Client: My target is a CYTH domain-containing protein from Hyphomicrobiales: MVRSLTGRHGPVLTGGSQRRERSAQVKEIERKFLVISGDWRAEATAGTLILQAYLAASDGNSARVRILGDGTATLAIKTGIGMVRDEFEYPVPVADARRMMDARIGHVIDKTRHLVAHAGFVWEVDVYHDGLEGLVVAEVEMASESDCPDLPEWVGREVTGEARYSNTQLALTGKPAA

My starting antibody Fv is: VH: QVQLQESGPGLVKPSETLSLTCTVSGFSISEYYLHWVRQAPGKGLEWLGVIQTTGKTNYNTPFTSRLTISVDTSKNQFSLKLSSVTAADTAVYYCAREESGPPDHWGQGTLVTVSS VL: EIVLTQSPDFQSVTPKEKVTITCRASQSVIIALHWYQQKPDQSPKLLIKHAFLRMSGIPSRFSGSGSGTDFTLTINSLEAEDAATYYCQQSFSDVLTFGQGTKLEIK

Here is the predicted structure of the unmutated complex.
Amino acid sequence: MVRSLTGRHGPVLTGGSQRRERSAQVKEIERKFLVISGDWRAEATAGTLILQAYLAASDGNSARVRILGDGTATLAIKTGIGMVRDEFEYPVPVADARRMMDARIGHVIDKTRHLVAHAGFVWEVDVYHDGLEGLVVAEVEMASESDCPDLPEWVGREVTGEARYSNTQLALTGKPAA
Amino acid sequence: QVQLQESGPGLVKPSETLSLTCTVSGFSISEYYLHWVRQAPGKGLEWLGVIQTTGKTNYNTPFTSRLTISVDTSKNQFSLKLSSVTAADTAVYYCAREESGPPDHWGQGTLVTVSS
Amino acid sequence: EIVLTQSPDFQSVTPKEKVTITCRASQSVIIALHWYQQKPDQSPKLLIKHAFLRMSGIPSRFSGSGSGTDFTLTINSLEAEDAATYYCQQSFSDVLTFGQGTKLEIK
């Protein structure tokens, strides 16, 4: 795969996964869906490799290390329970992130993130790999809870708020039963 | 389970076109990048090219004028054509699937000999 | 084109020993460096991807490390079945390249 690591394919859309570095607290309002067809690929950006692992996870709080294909890495602390959560994210050297992953709980999540513009919203389509192969999840970030995104034909069942589809649980317990 | 299988003639005459097919099962070729790699007897691995999920191809520089990779989604197959072959093209040819970064599942390989 | 240079080209090793194979890239590939094992008359088998991520089913005695230009594959207690040729491969560039290979034989 020659994806976002080289930066040579198609235009790049930036979505909610691209954090402002100095934001002390970011509220996210998202809806999450399973993806049921590949039709999204025609409108998608080149994928971005995401490797991520968790150092700690308990009661809605998590410490996550993430390495991106562009050579950047972050440490993120998420706190709170429910649809709206706080996230504190800090850049770290890739070499440090790599070493932090040795202290992980659960498995490393290996996924490719694509951005898709649809009807005025930007969708993040995550294609999971390895032990999570076959799982494709779409998320749409909304400016307010009253937004009503027009759903693309390639999304299926909404899984917003289902713990078994959180990245924390995917890392700890693997792919949900079908 | 993911499987790939190369097929095609084992002997090709110089100046002719080498043509191989990769038949896959356990996944849809429309969802993965698909590669061809070869290995001359006793030598290392040489990447030939890839076809992306969009149908876009990228070929290794020495092969840009001679290589065509294509898909037939209705048959779950993709193919290799290498024109104007010489004895230097004698090799084991592998098809492979790429999920995330490297080709991760490979066919068993098929030897193609270029000889008159 | 990104050139990958492996070291050594060949190594004769005793079972239970620790084996280290290195791969140096001509320019940074960040973590887009992968390791394959190829036994005689077999196709390559992916062992490690993204410098360190061991593939499912690969024994824990195999590990990968490094980032940027210098990478290492380590076999921490060699078994007889590990006799094979090992290749590194980068996917940072549009054009994928392999190292020249490292052949391991059992004494």

Consultant: Every structure and binding outcome here is a computer prediction, not a measurement.

Client: Numbering each chain sequentially, is heavy-chain p.Glu99Ser worth synthesizing for tighter binding?

Consultant: Likely yes: predicted binding improves, making this the parent. In CDR-H3, Glu99 hydrogen-bonds to target His129 but sits near the target's acidic Asp130 and Glu133. Serine only grazes target Thr112 and His129, and the antibody shifts, letting light-chain His50 hydrogen-bond to target Asp110. Relief of charge repulsion probably outweighs the lost contacts.

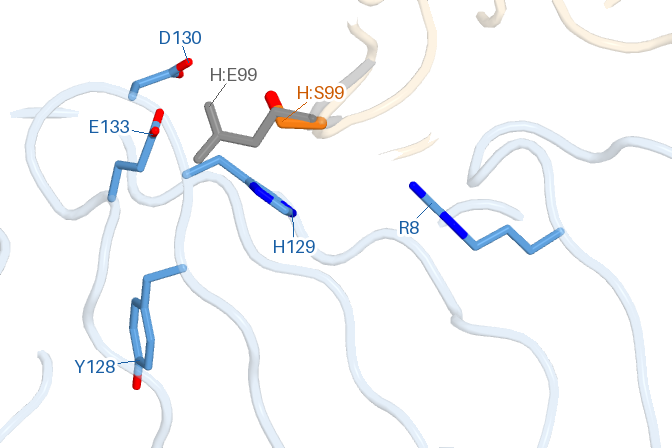
Heavy-chain p.Glu99Ser, with the old side chain gray, the new one orange, and target residues including His129, Asp130 and Glu133 blue. Dashes in these pictures mark polar contacts in a single prediction; the discussion ignores those that don't recur across predictions.

Client: Is heavy-chain p.Ser99Met + p.Gly101Ala + light-chain p.Lys49Asn a gain-of-binding variant?

Consultant: No, predicted binding falls sharply. Met99 rests against target Val127 and His129, Ala101 makes little contact, and the pose moves. Framework Lys49 trades salt bridges with target Asp110 and Asp130 for asparagine's hydrogen bond to Asp110. Losing that charge may hurt, but no substitution is isolated.

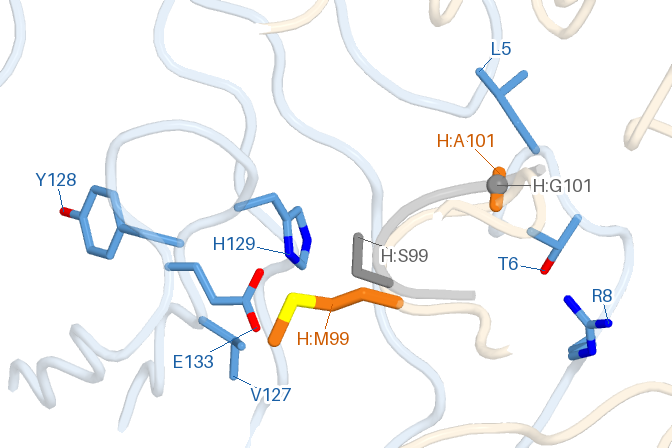
Heavy-chain p.Ser99Met + p.Gly101Ala near target Thr6, Val127 and His129.

Client: Is the binder improved by light-chain p.Ile31Met?

Consultant: It appears not; modelled binding is similar, so the parent stays. In CDR-L1, methionine settles against target Ile67, which isoleucine only brushes. The light chain loses its Lys49 bridge to target Asp130 and its His50 hydrogen bond to target Asp110, suggesting neither is essential.

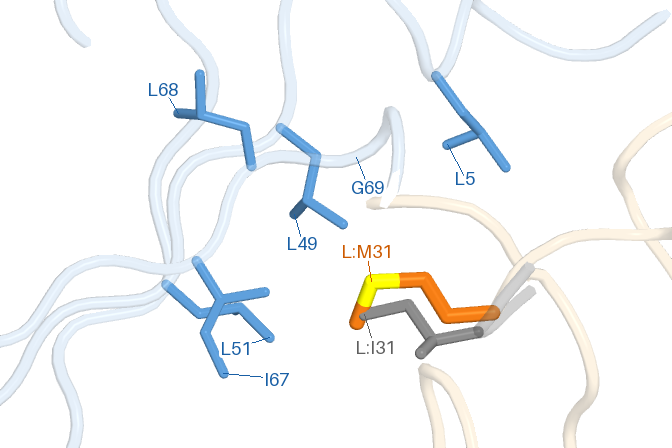
Light-chain p.Ile31Met near target Leu49, Leu51 and Ile67.

Client: How would you classify heavy-chain p.Ser100Asn + light-chain p.Phe52Tyr + p.Ser93Trp: enhancing, neutral or detrimental?

Consultant: Strongly detrimental to predicted affinity. Asn100 keeps serine's hydrogen bond to target Asp110 and also bonds to Thr112, while Trp93 in CDR-L3 newly reaches target Met1 and Val2. In CDR-L2, however, Phe52 nestles among target Leu51, Ile67, Arg98 and Met101, whereas tyrosine retains only Arg98. Its hydroxyl may suit that largely nonpolar patch poorly, though the other substitutions could contribute.

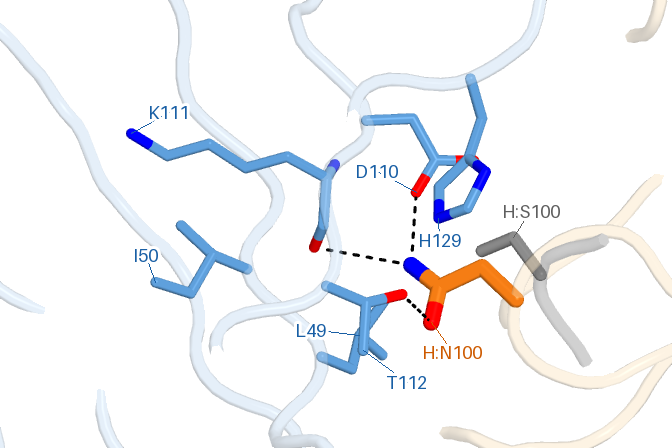
Heavy-chain p.Ser100Asn near target Asp110, Thr112 and His129.

Client: How does light-chain p.Leu53Ala compare with the parent?

Consultant: It is predicted to underperform badly. Leu53 in CDR-L2 leans on target Val108; alanine makes no lasting contact, and the antibody repositions. Leucine's nonpolar bulk probably helps seat this loop.

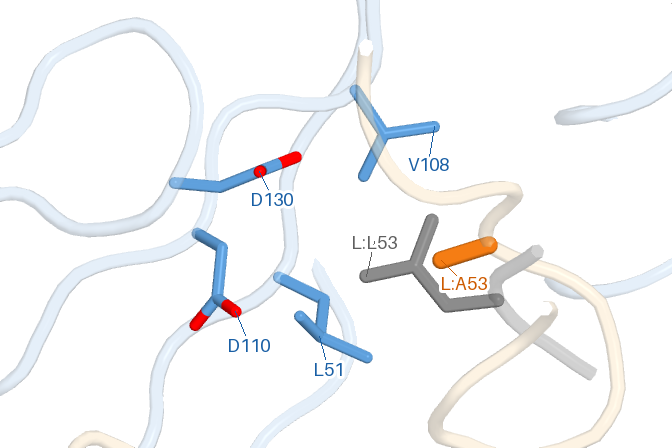
Light-chain p.Leu53Ala near target Val108 and Asp110.

Client: Is light-chain p.Asp94Val worth making for tighter binding?

Consultant: Probably not; predicted binding looks unchanged, so aspartate stays. Asp94 in CDR-L3 touches target Met1 and valine does not, suggesting that contact matters little.

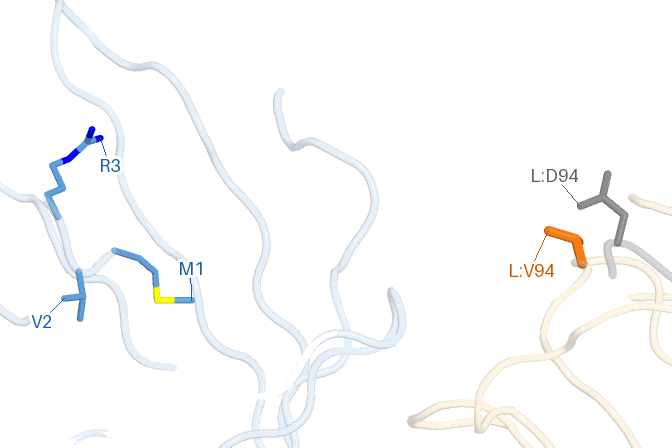
Light-chain p.Asp94Val near target Met1, Val2 and Arg3.

Client: Does heavy-chain p.Ser100Asn + light-chain p.Lys49Tyr + p.Ser91His count as a gain of binding?

Consultant: No, a large loss is predicted. In the parent, Ser100 hydrogen-bonds to target Asp110, Lys49 pairs with target Asp110 and Asp130, and Ser91 in CDR-L3 skims target Ser4 and Leu5. The variant cannot be placed reliably, so there are no new contacts to explain the loss.

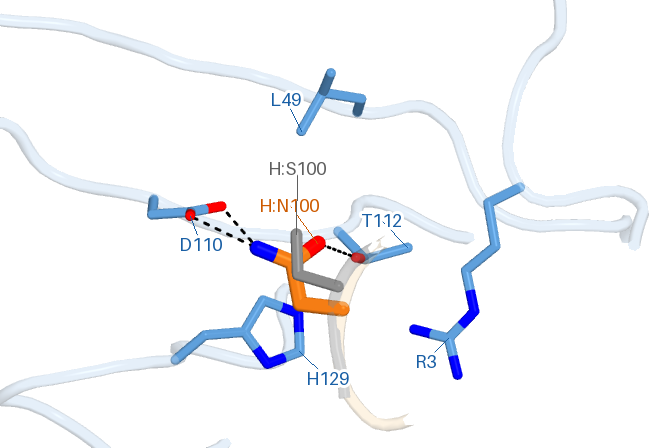
Heavy-chain p.Ser100Asn with target Asp110, Thr112 and His129.

Client: Does heavy-chain p.Gly101Phe improve the binder?

Consultant: It appears so: computed binding improves, and this becomes the parent. Glycine in CDR-H3 scarcely reaches target Arg3 and Leu5, whereas phenylalanine lies against target Ser4, Leu5 and Leu49. The ring plausibly covers nonpolar surface that glycine leaves open. Heavy-chain Ser99 also gains a hydrogen bond to target His129.

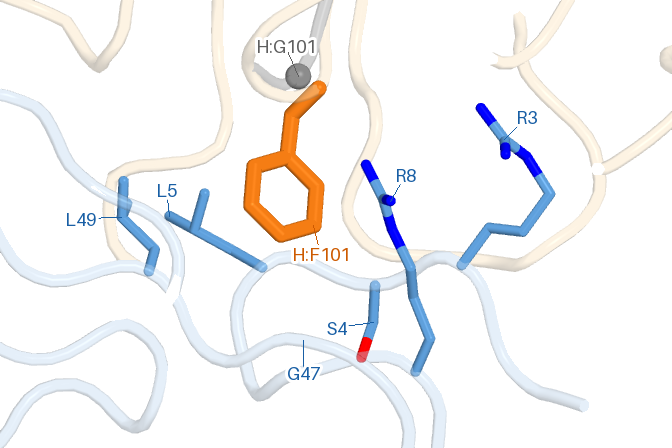
Heavy-chain p.Gly101Phe near target Ser4, Leu5 and Leu49.

Client: Is heavy-chain p.Glu98Tyr + p.Ser100Gln + light-chain p.Phe52Trp enhancing, neutral or detrimental?

Consultant: Severely detrimental, by prediction. Tyr98 forfeits glutamate's salt bridge with target Arg3, Gln100 loses serine's hydrogen bond to target Asp110, and Trp52 keeps target Arg98 and Met101 but leaves Leu51 and Ile67. The pose changes too. These larger side chains may fit poorly, but their effects cannot be separated.

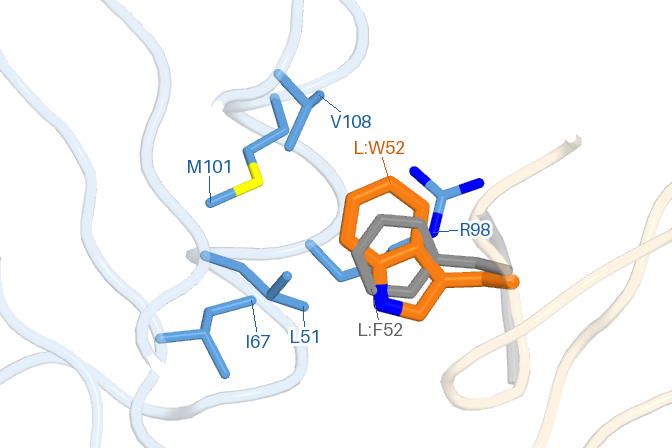
Light-chain p.Phe52Trp near target Leu51, Ile67, Arg98 and Met101.

Client: Evaluate heavy-chain p.Glu31Asp + p.Thr53Val + p.Thr54Leu against the parent.

Consultant: It is expected to match the parent, which stays. Position 31 in CDR-H1 grazes target Arg41 either way. In CDR-H2, where the threonines make little contact, Val53 meets target Arg41 and Leu54 meets target Arg41 and Ala42. Lost light-chain contacts with target Val2 and Leu5 may offset this.

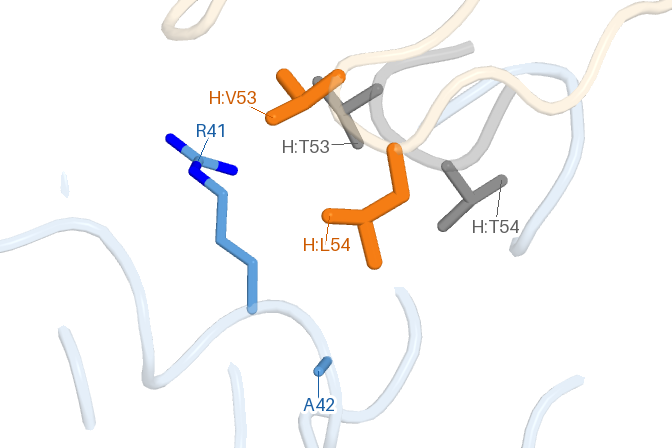
Heavy-chain p.Thr53Val + p.Thr54Leu near target Arg41 and Ala42.

Client: Is heavy-chain p.Thr53Val alone worth synthesizing?

Consultant: Probably not; modelled binding hardly changes, so threonine stays. It only brushes target Arg41, and valine here finds no stable contact, so little seems to be at stake.

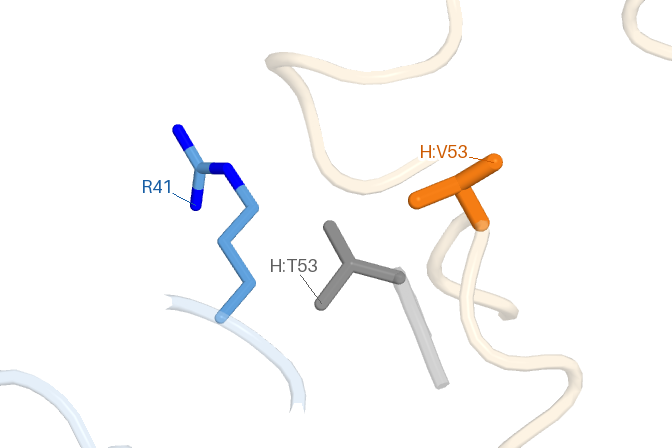
Heavy-chain p.Thr53Val near target Arg41.

Client: Should heavy-chain p.Thr54Leu + p.Pro102Ala + light-chain p.Ile31Met be considered a gain-of-binding variant?

Consultant: Yes, it gains predicted binding and becomes the parent. Leu54 reaches target Arg41, unlike threonine, and Met31 firms up contact with target Ile67. Heavy-chain Ser99 adds a hydrogen bond to target Glu133, and heavy-chain Phe101 meets target Thr112. Neither residue at 102 holds a target contact, though removing proline might relax CDR-H3. Leu54 and Met31 each appear in earlier neutral variants, but Ala102 is never tried alone, so credit belongs to the combination.

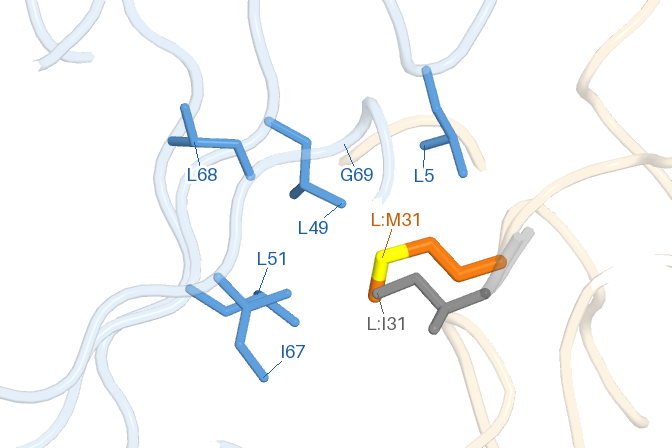
Light-chain p.Ile31Met with target Leu5, Leu51 and Ile67.

Client: Is the binder improved by light-chain p.Leu96Trp?

Consultant: Apparently not; predicted binding is about level, and leucine stays. Tryptophan in CDR-L3 reaches target Leu5, which leucine does not. The contacts do not explain why this brings no benefit.

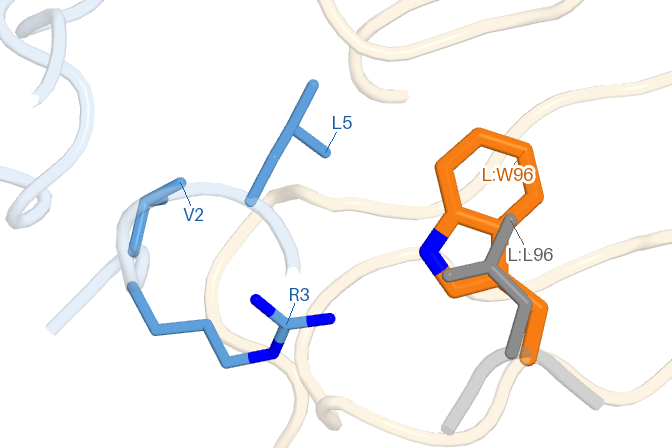
Light-chain p.Leu96Trp near target Val2, Arg3 and Leu5.

Client: How would you classify light-chain p.Lys49Tyr?

Consultant: Highly detrimental to modelled affinity. Lys49 forms a salt bridge with target Asp110, while the tyrosine variant has no dependable placement. Since this substitution stands alone, lysine probably matters beside that acidic patch, consistent with both earlier trials replacing it.

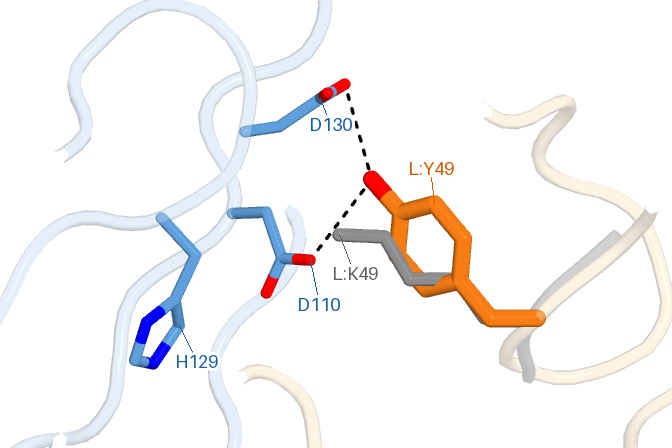
Light-chain p.Lys49Tyr with target Asp110, His129 and Asp130.

Client: Which design is best overall?

Consultant: The one carrying heavy-chain p.Thr54Leu + p.Glu99Ser + p.Gly101Phe + p.Pro102Ala + light-chain p.Ile31Met. It is predicted to bind far better than the start, with a confidently modelled interface.

Its sequence is: VH: QVQLQESGPGLVKPSETLSLTCTVSGFSISEYYLHWVRQAPGKGLEWLGVIQTLGKTNYNTPFTSRLTISVDTSKNQFSLKLSSVTAADTAVYYCARESSFAPDHWGQGTLVTVSS VL: EIVLTQSPDFQSVTPKEKVTITCRASQSVIMALHWYQQKPDQSPKLLIKHAFLRMSGIPSRFSGSGSGTDFTLTINSLEAEDAATYYCQQSFSDVLTFGQGTKLEIK

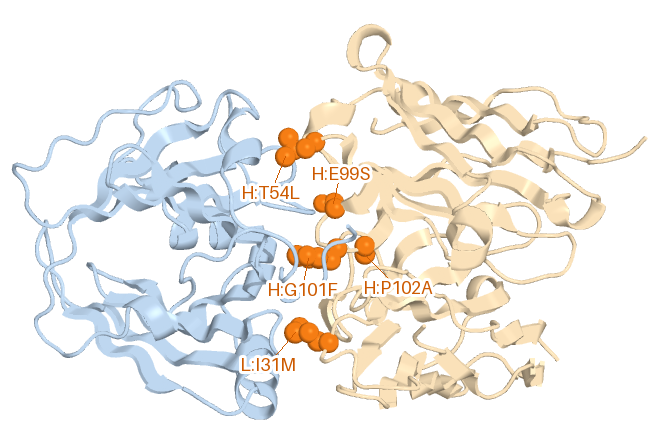
The final complex, with the target pale blue, the binder pale orange and side chains differing from the start as orange spheres.

Client: What does this target want from a binder?

Consultant: The predictions favor positive or small polar side chains facing its acidic residues. Light-chain Lys49 and heavy-chain Ser100 engage target Asp110, while heavy-chain Tyr32, Arg97 and Ser99 engage target Glu133.

They also favor fitted nonpolar groups: heavy-chain Phe101 against target Leu49, light-chain Leu53 against target Val108, and light-chain Phe52 among target Leu51, Ile67 and Met101. Heavy-chain Leu54 and Ala102 with light-chain Met31 are favored as a set.

The predictions argue against glutamate at heavy-chain 99, replacing light-chain Lys49, or trimming light-chain Leu53. Enlarging heavy-chain Ser100 or light-chain Phe52 also looks risky, although that evidence comes only from combined substitutions.